Student: A cysteine lies among the aromatic and aliphatic side chains of this site, on a MerR family transcriptional regulator from a Bacillota bacterium. How does a minibinder cover it?

The target sequence: MMKTQAEPASFLNEEDGMTLQEVCENFHLDEPLMIELVRRGVFSAENFSDGDVCHAALACFLHESGLSAECIAAYFQTQDGGKSKRILLRRLRSEALERAHAEQRRVDKLDCLLRKLEDAQP

The starting binder: MDDEKKEKLKKIYRLLILILKHFKDEEEMGEGIEVVIYFIHKLFKDDPEIIEALQEVIKKGKDPKEILKSLADLFEKLLKKN

Structure prediction before any mutation:
């Protein structure tokens, strides 16, 4: 069976999978996140396939969007296509929204304290 | 164009080619577009010419696959220009 090295794009020199370090360097990925996803069984540290690179890049986007590594792992390990993924993302968005509201309430309390200090000035 | 910018262009182009090869349905291709936009903004935040070109491709695209192909063509042209 002939091995076809022309099948990848002209800028890709690897025919086998890449290591975690190579993928993170070559694609500017979040290495701590990739280490955690390997620990959770999403990827193999010694053999990232081309498809794994696509999912790793998507994981970086999801993490920047506020999803934890645990939720990202669940996202990739879902077996029923897009339905469970949409339900998971809606739940995670709701949790992120609750955190945003809590932070806003903390800002409001600090604003109240600042006004009291300013009003106490002669 | 400096070597650092050329390496950034190569990273985006390689990612685009992999996404086009492996993300096949419309939902996956939509995810691929968001991923590519994220990395383009991350690597080229201070390059208004590339950001404007990205916006033009997204604006003109009619479906996810066409957008991804157009982005790949854009970055291939940028790499060959230098």
């Amino acid at each position: 069976m002939m091995k076809t090295q022309a099948e990848p794009a002209s800028f890709l020199n690897e025919e086998d999978g890449m290591t975690l370090q190579e993928v993170c360097e070559n694609f500017h990925l979040d290495e701590p996140l990739m280490i955690e996803l390997v620990r959770r069984g999403v990827f193999s540290a010694e053999n990232f396939s081309d498809g794994d690179v696509c999912h790793a890049a998507l994981a970086c986007f999801l993490h920047e969007s506020g999803l934890s590594a645990e939720c990202i792992a669940a996202y990739f390990q879902t077996q029923d296509g897009g339905k469970s993924k949409r339900i998971l993302l809606r739940r995670l968005r709701s949790e992120a929204l609750e955190r945003a509201h809590a932070e806003q309430r903390r800002v409001d309390k600090l604003d109240c304290l600042l006004r009291k200090l300013e009003d106490a000035q002669p | 164009m400096d070597d650092e910018k050329k390496e950034k262009l190569k990273k985006i182009y390689r990612l685009l080619i992999l996404i086009l090869k492996h993300f096949k349905d419309e939902e996956e291709m939509g995810e691929g577009i968001e991923v590519v936009i994220y990395f383009i903004h991350k690597l080229f935040k201070d390059d208004p010419e590339i950001i404007e070109a990205l916006q033009e491709v997204i604006k003109k695209g009619k479906d996810p696959k066409e957008i991804l192909k157009s982005l790949a063509d854009l970055f291939e042209k940028l790499l060959k220009k230098n």

Tutor: Mainly with its first two helices and the loop between them. Binder H22 and F23 lie against that cysteine, C54, while L15 and L18 meet target F27. Every structure here is computed, and every verdict on binding comes from a prediction rather than a measurement.

Student: The first trial changes I to V at position 19, E to L at position 31 and L to E at position 79. What happens?

Tutor: Predicted affinity is lower, so the start remains the incumbent, our best design so far. Binder E31 rests on target L58 and hydrogen-bonds to Y75. Leucine cannot make that bond and only grazes L58, and the binder shifts. This may explain the loss, though the other substitutions could contribute.

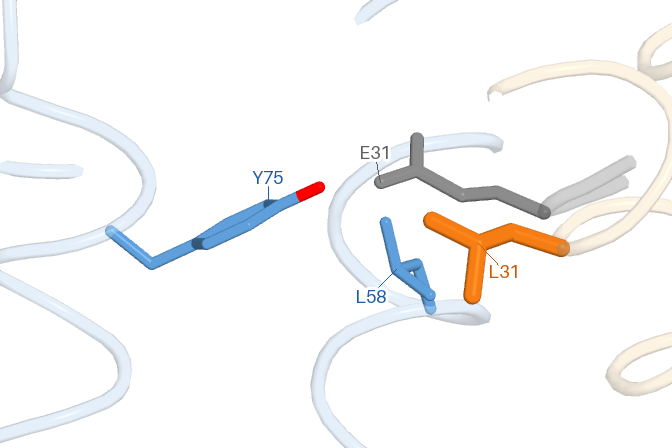
E to L at position 31 near target L58 and Y75, with the old side chain gray, the new one orange and target residues blue. Each close-up shows one of several predicted models, with close polar atoms joined by dashes; only those that persist from model to model count as bonds in the text.

Student: What about K to A at position 11, in the first helix?

Tutor: It is predicted to boost binding and becomes the incumbent. The lysine's hydrogen bond to the target E25 backbone disappears, and alanine merely brushes N26, F27 and H28. The binder settles differently, with its V35 reaching target F61 and its K42 bonding to the H28 backbone. That rearrangement may outweigh the lost bond.

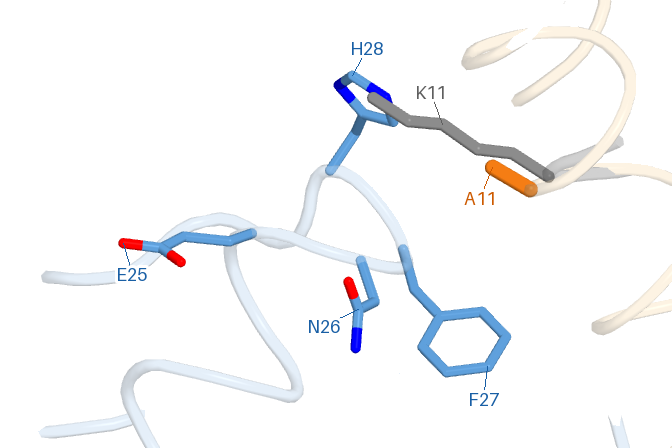
K to A at position 11 beside target E25, N26, F27 and H28.

Student: And K to Y at position 8, R to N at position 14 and H to Q at position 22?

Tutor: The design scores level with the incumbent, which stays. Tyrosine makes fuller contact with target H28, to no evident net benefit. Asparagine still meets target F27, and glutamine covers D50, G51 and C54 as histidine does.

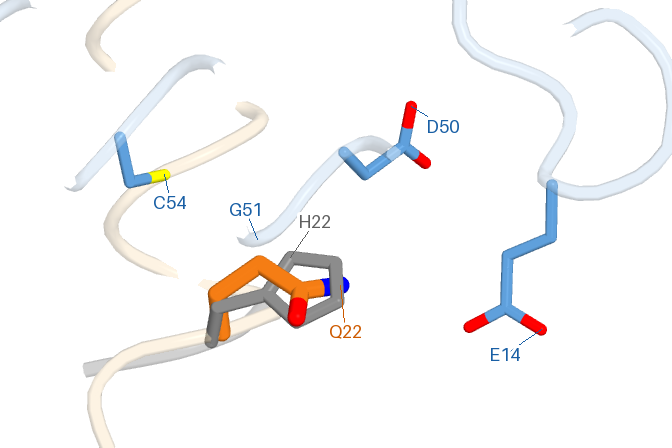
H to Q at position 22 near target D50, G51 and C54.

Student: E to D at position 76?

Tutor: Predicted affinity is essentially unchanged, and the incumbent holds. Neither acid, on the binder's fourth helix, keeps any lasting contact with the target.

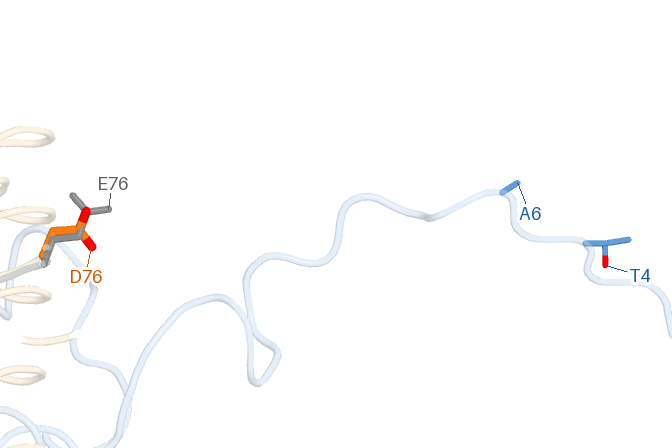
E to D at position 76, with target T4 and A6.

Student: How about E to S at position 7, K to E at position 10 and H to Q at position 22?

Tutor: They are predicted to be harmless, but are not kept. Serine gains a hydrogen bond to target H28, position 10 stays off the interface, and glutamine retains histidine's partners. An extra hydrogen bond need not pay, perhaps because water satisfies those groups equally well.

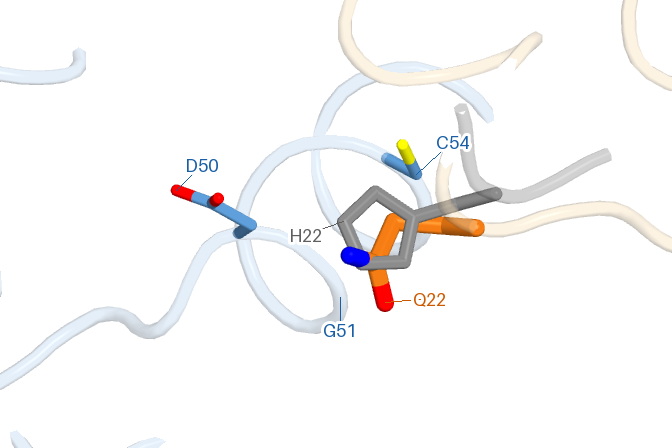
H to Q at position 22 against target D50, G51 and C54.

Student: Suppose H to Q at position 22 comes with E to F at position 27 and V to T at position 35.

Tutor: That is computed to be favorable, and all three enter the incumbent. Binder E27 has no stable partner, whereas phenylalanine lies against target K85 and L89. Nearby, binder E31 gains a salt bridge to K85. Threonine keeps valine's contacts with target A57 and L58 but loses F61, and glutamine's partners are unchanged. The ring's new nonpolar contact is a plausible cause, although no trial isolates it.

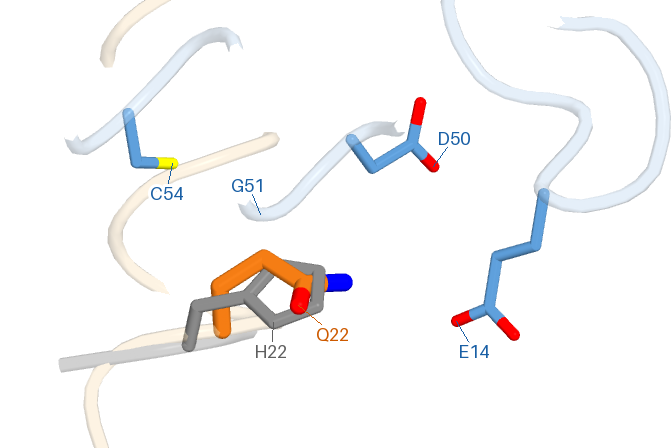
H to Q at position 22 alongside target D50, G51 and C54.

Student: What of R to I at position 14, L to V at position 15 and L to S at position 43?

Tutor: Predicted affinity stays about the same, as does the incumbent. Isoleucine touches target F11 and F27 as arginine does. Valine keeps target F27 but loses A57, and serine lets go of H28, so those lost contacts seem dispensable in this combination.

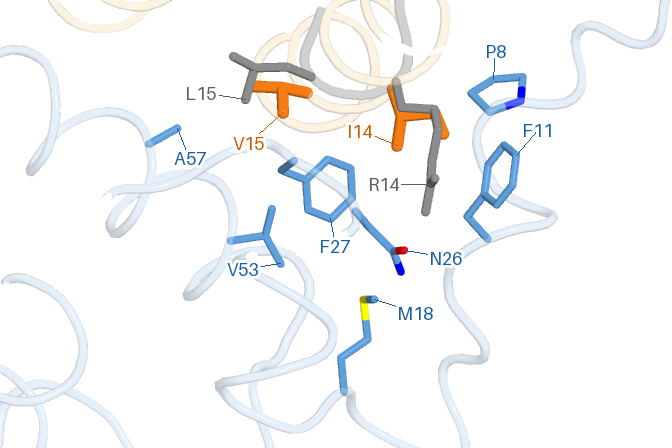
R to I at position 14 and L to V at position 15, near target F11, F27 and A57.

Student: K to R at position 42?

Tutor: The substitution is computed to be neutral, so lysine stays. Both long, basic side chains donate a hydrogen bond to the backbone of target H28.

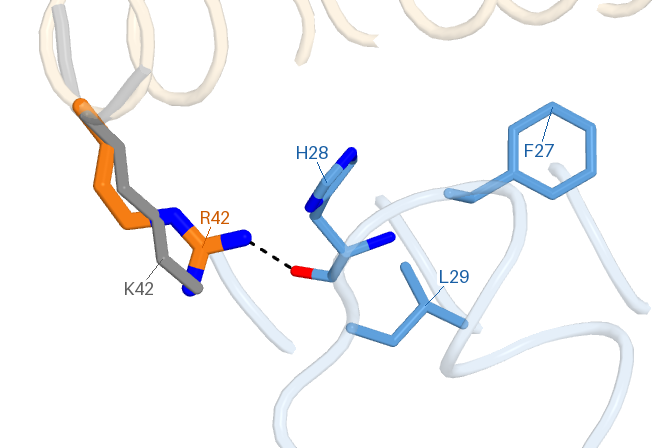
K to R at position 42 beside target F27, H28 and L29.

Student: What if K to R at position 42 is joined by A to Q at position 11 and F to Q at position 39?

Tutor: This scores about even with the incumbent and is set aside. Arginine keeps its backbone bond, and binder Q11 bonds to the target E25 backbone. Binder Q39 trades the ring's packing on target L29, A57 and C60 for hydrogen bonds to the backbone of F27 and H28. Polar contacts may be compensating for nonpolar ones.

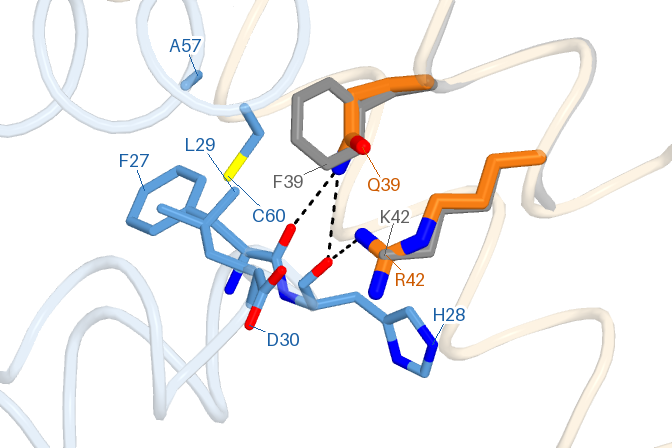
F to Q at position 39 and K to R at position 42, near target F27, H28, L29, A57 and C60.

Student: I to V at position 19, by itself?

Tutor: It is predicted to be harmless, and the incumbent stands. Either residue only skims target C54. This suggests valine is not behind the first trial's loss, though the surrounding design differs.

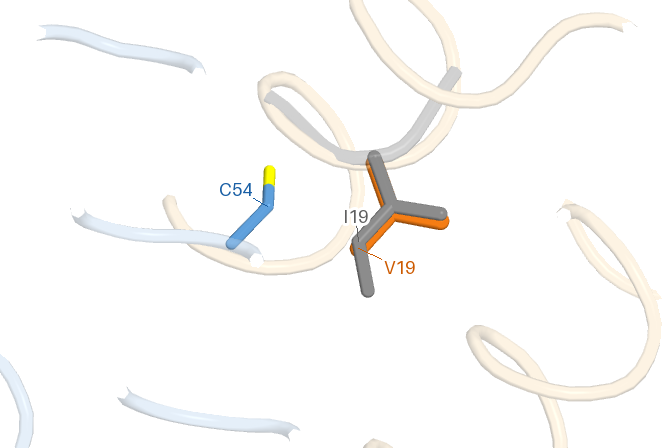
I to V at position 19 near target C54.

Student: L to V at position 43?

Tutor: Binding is predicted to hold steady, so we keep leucine. The shorter valine still reaches target H28 from the end of the binder's second helix.

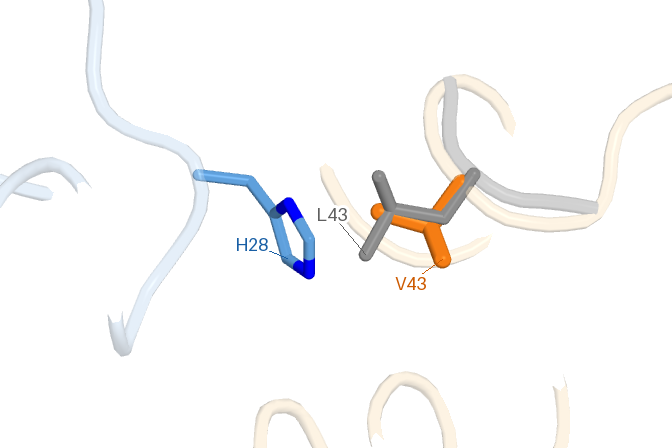
L to V at position 43 next to target H28.

Student: Now L to E at position 18, Y to Q at position 38 and L to K at position 43?

Tutor: Predicted affinity is far lower, and the incumbent remains. No reliable bound arrangement emerges, so only the old contacts guide us. Binder L18 lies on target F27, D50 and V53, and Y38 on C60, F61 and E64. Glutamate would bring negative charge near D50, and glutamine removes a broad ring. Either could hurt, and lysine at the H28 contact cannot be excluded.

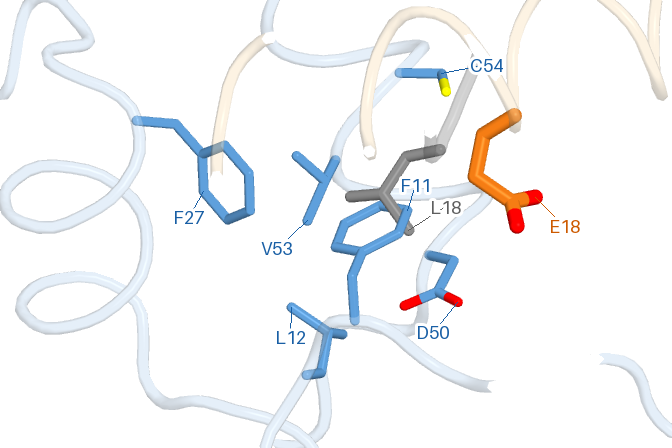
L to E at position 18 among target F27, D50, V53 and C54.

Student: I to Q at position 19, F to V at position 23 and F to Y at position 39?

Tutor: Together they are predicted to diminish binding and are dropped. Glutamine touches target C54 more fully, and tyrosine keeps the old ring's partners. Valine in the binder's loop, however, loses target C54 and H55, and binder E31 loses its salt bridge to K85. The missing loop ring is a likely culprit, but it is not tested alone.

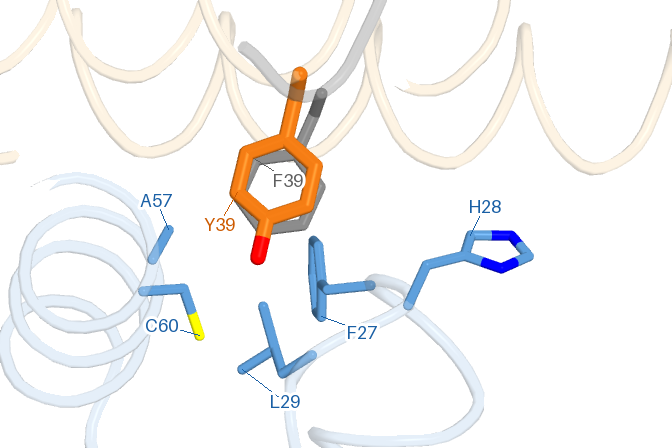
F to Y at position 39 near target L29, A57 and C60.

Student: L to P at position 15, F to I at position 27 and L to V at position 43?

Tutor: The design scores far below the incumbent, which stays. Its placement is too uncertain to read new contacts. Proline lacks a backbone amide hydrogen and may disrupt the first helix where leucine meets target F27 and A57. Isoleucine also removes the ring lying on K85 and L89. Valine alone is tolerated at position 43, making it the least likely cause.

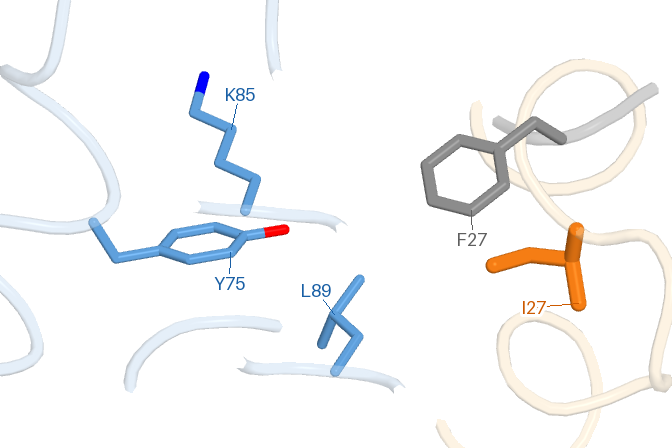
F to I at position 27, with target Y75, K85 and L89.

Student: L to R at position 18, F to E at position 27 and E to V at position 34?

Tutor: These are computed to be strongly unfavorable, leaving the incumbent in place. The binder shifts. Arginine forms a salt bridge with target D50 but loses F27 and V53, and glutamate leaves K85 and L89 to pair with R86. Valine still touches F61. The salt bridges apparently cannot replace the nonpolar packing.

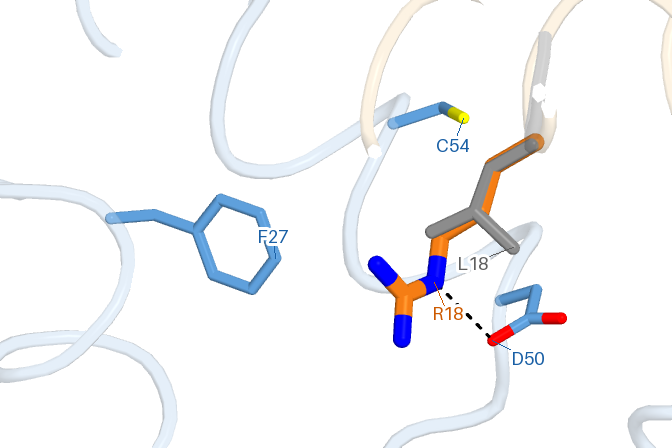
L to R at position 18 near target F27, D50 and C54, with the old binder laid onto the new pose.

Student: R to F at position 14, Q to L at position 22 and F to L at position 39?

Tutor: Predicted affinity hardly moves, and none is adopted. Binder F14 keeps only target F27, L22 only D50, and L39 only L29. The contacts do not explain why these losses cost so little.

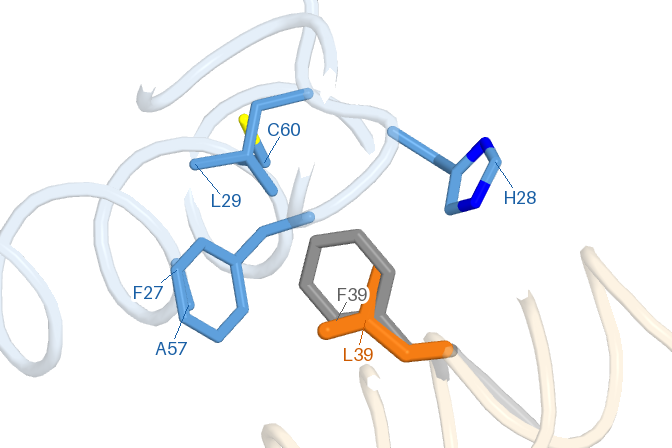
F to L at position 39 near target L29, A57 and C60.

Student: Which design comes out best overall?

Tutor: The one from the sixth trial, with predicted affinity far higher than the start and a confidently modelled interface. It carries K to A at position 11, H to Q at position 22, E to F at position 27 and V to T at position 35.

Its sequence: MDDEKKEKLKAIYRLLILILKQFKDEFEMGEGIETVIYFIHKLFKDDPEIIEALQEVIKKGKDPKEILKSLADLFEKLLKKN

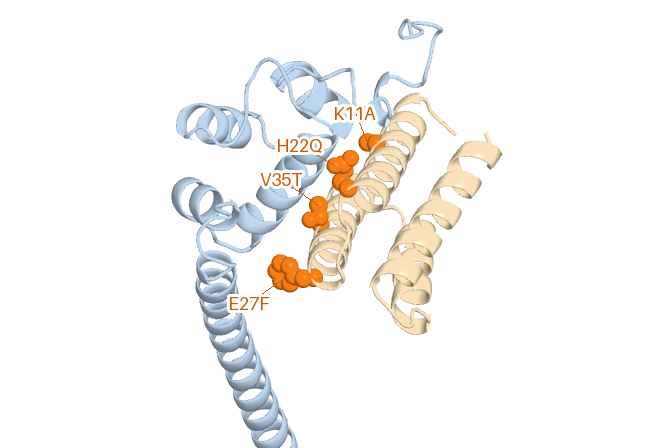
The final complex, with the target pale blue, the binder pale orange and side chains that differ from the start as orange spheres.

Student: So what does this target want from a binder?

Tutor: The predictions favor nonpolar coverage: binder L18 on target F27 and V53, and rings at position 23 on C54 and H55, position 27 on K85 and L89, and position 38 on C60 and F61. They also favor keeping binder E31 for target Y75 and K85. These preferences are inferred from grouped substitutions, while alanine over lysine at position 11 is the one gain isolated. Positions 14, 22, 39 and 43 accept varied side chains, and lysine or arginine serves at 42. The predictions argue against charge at position 18, proline at 15, and giving up nonpolar packing for salt bridges.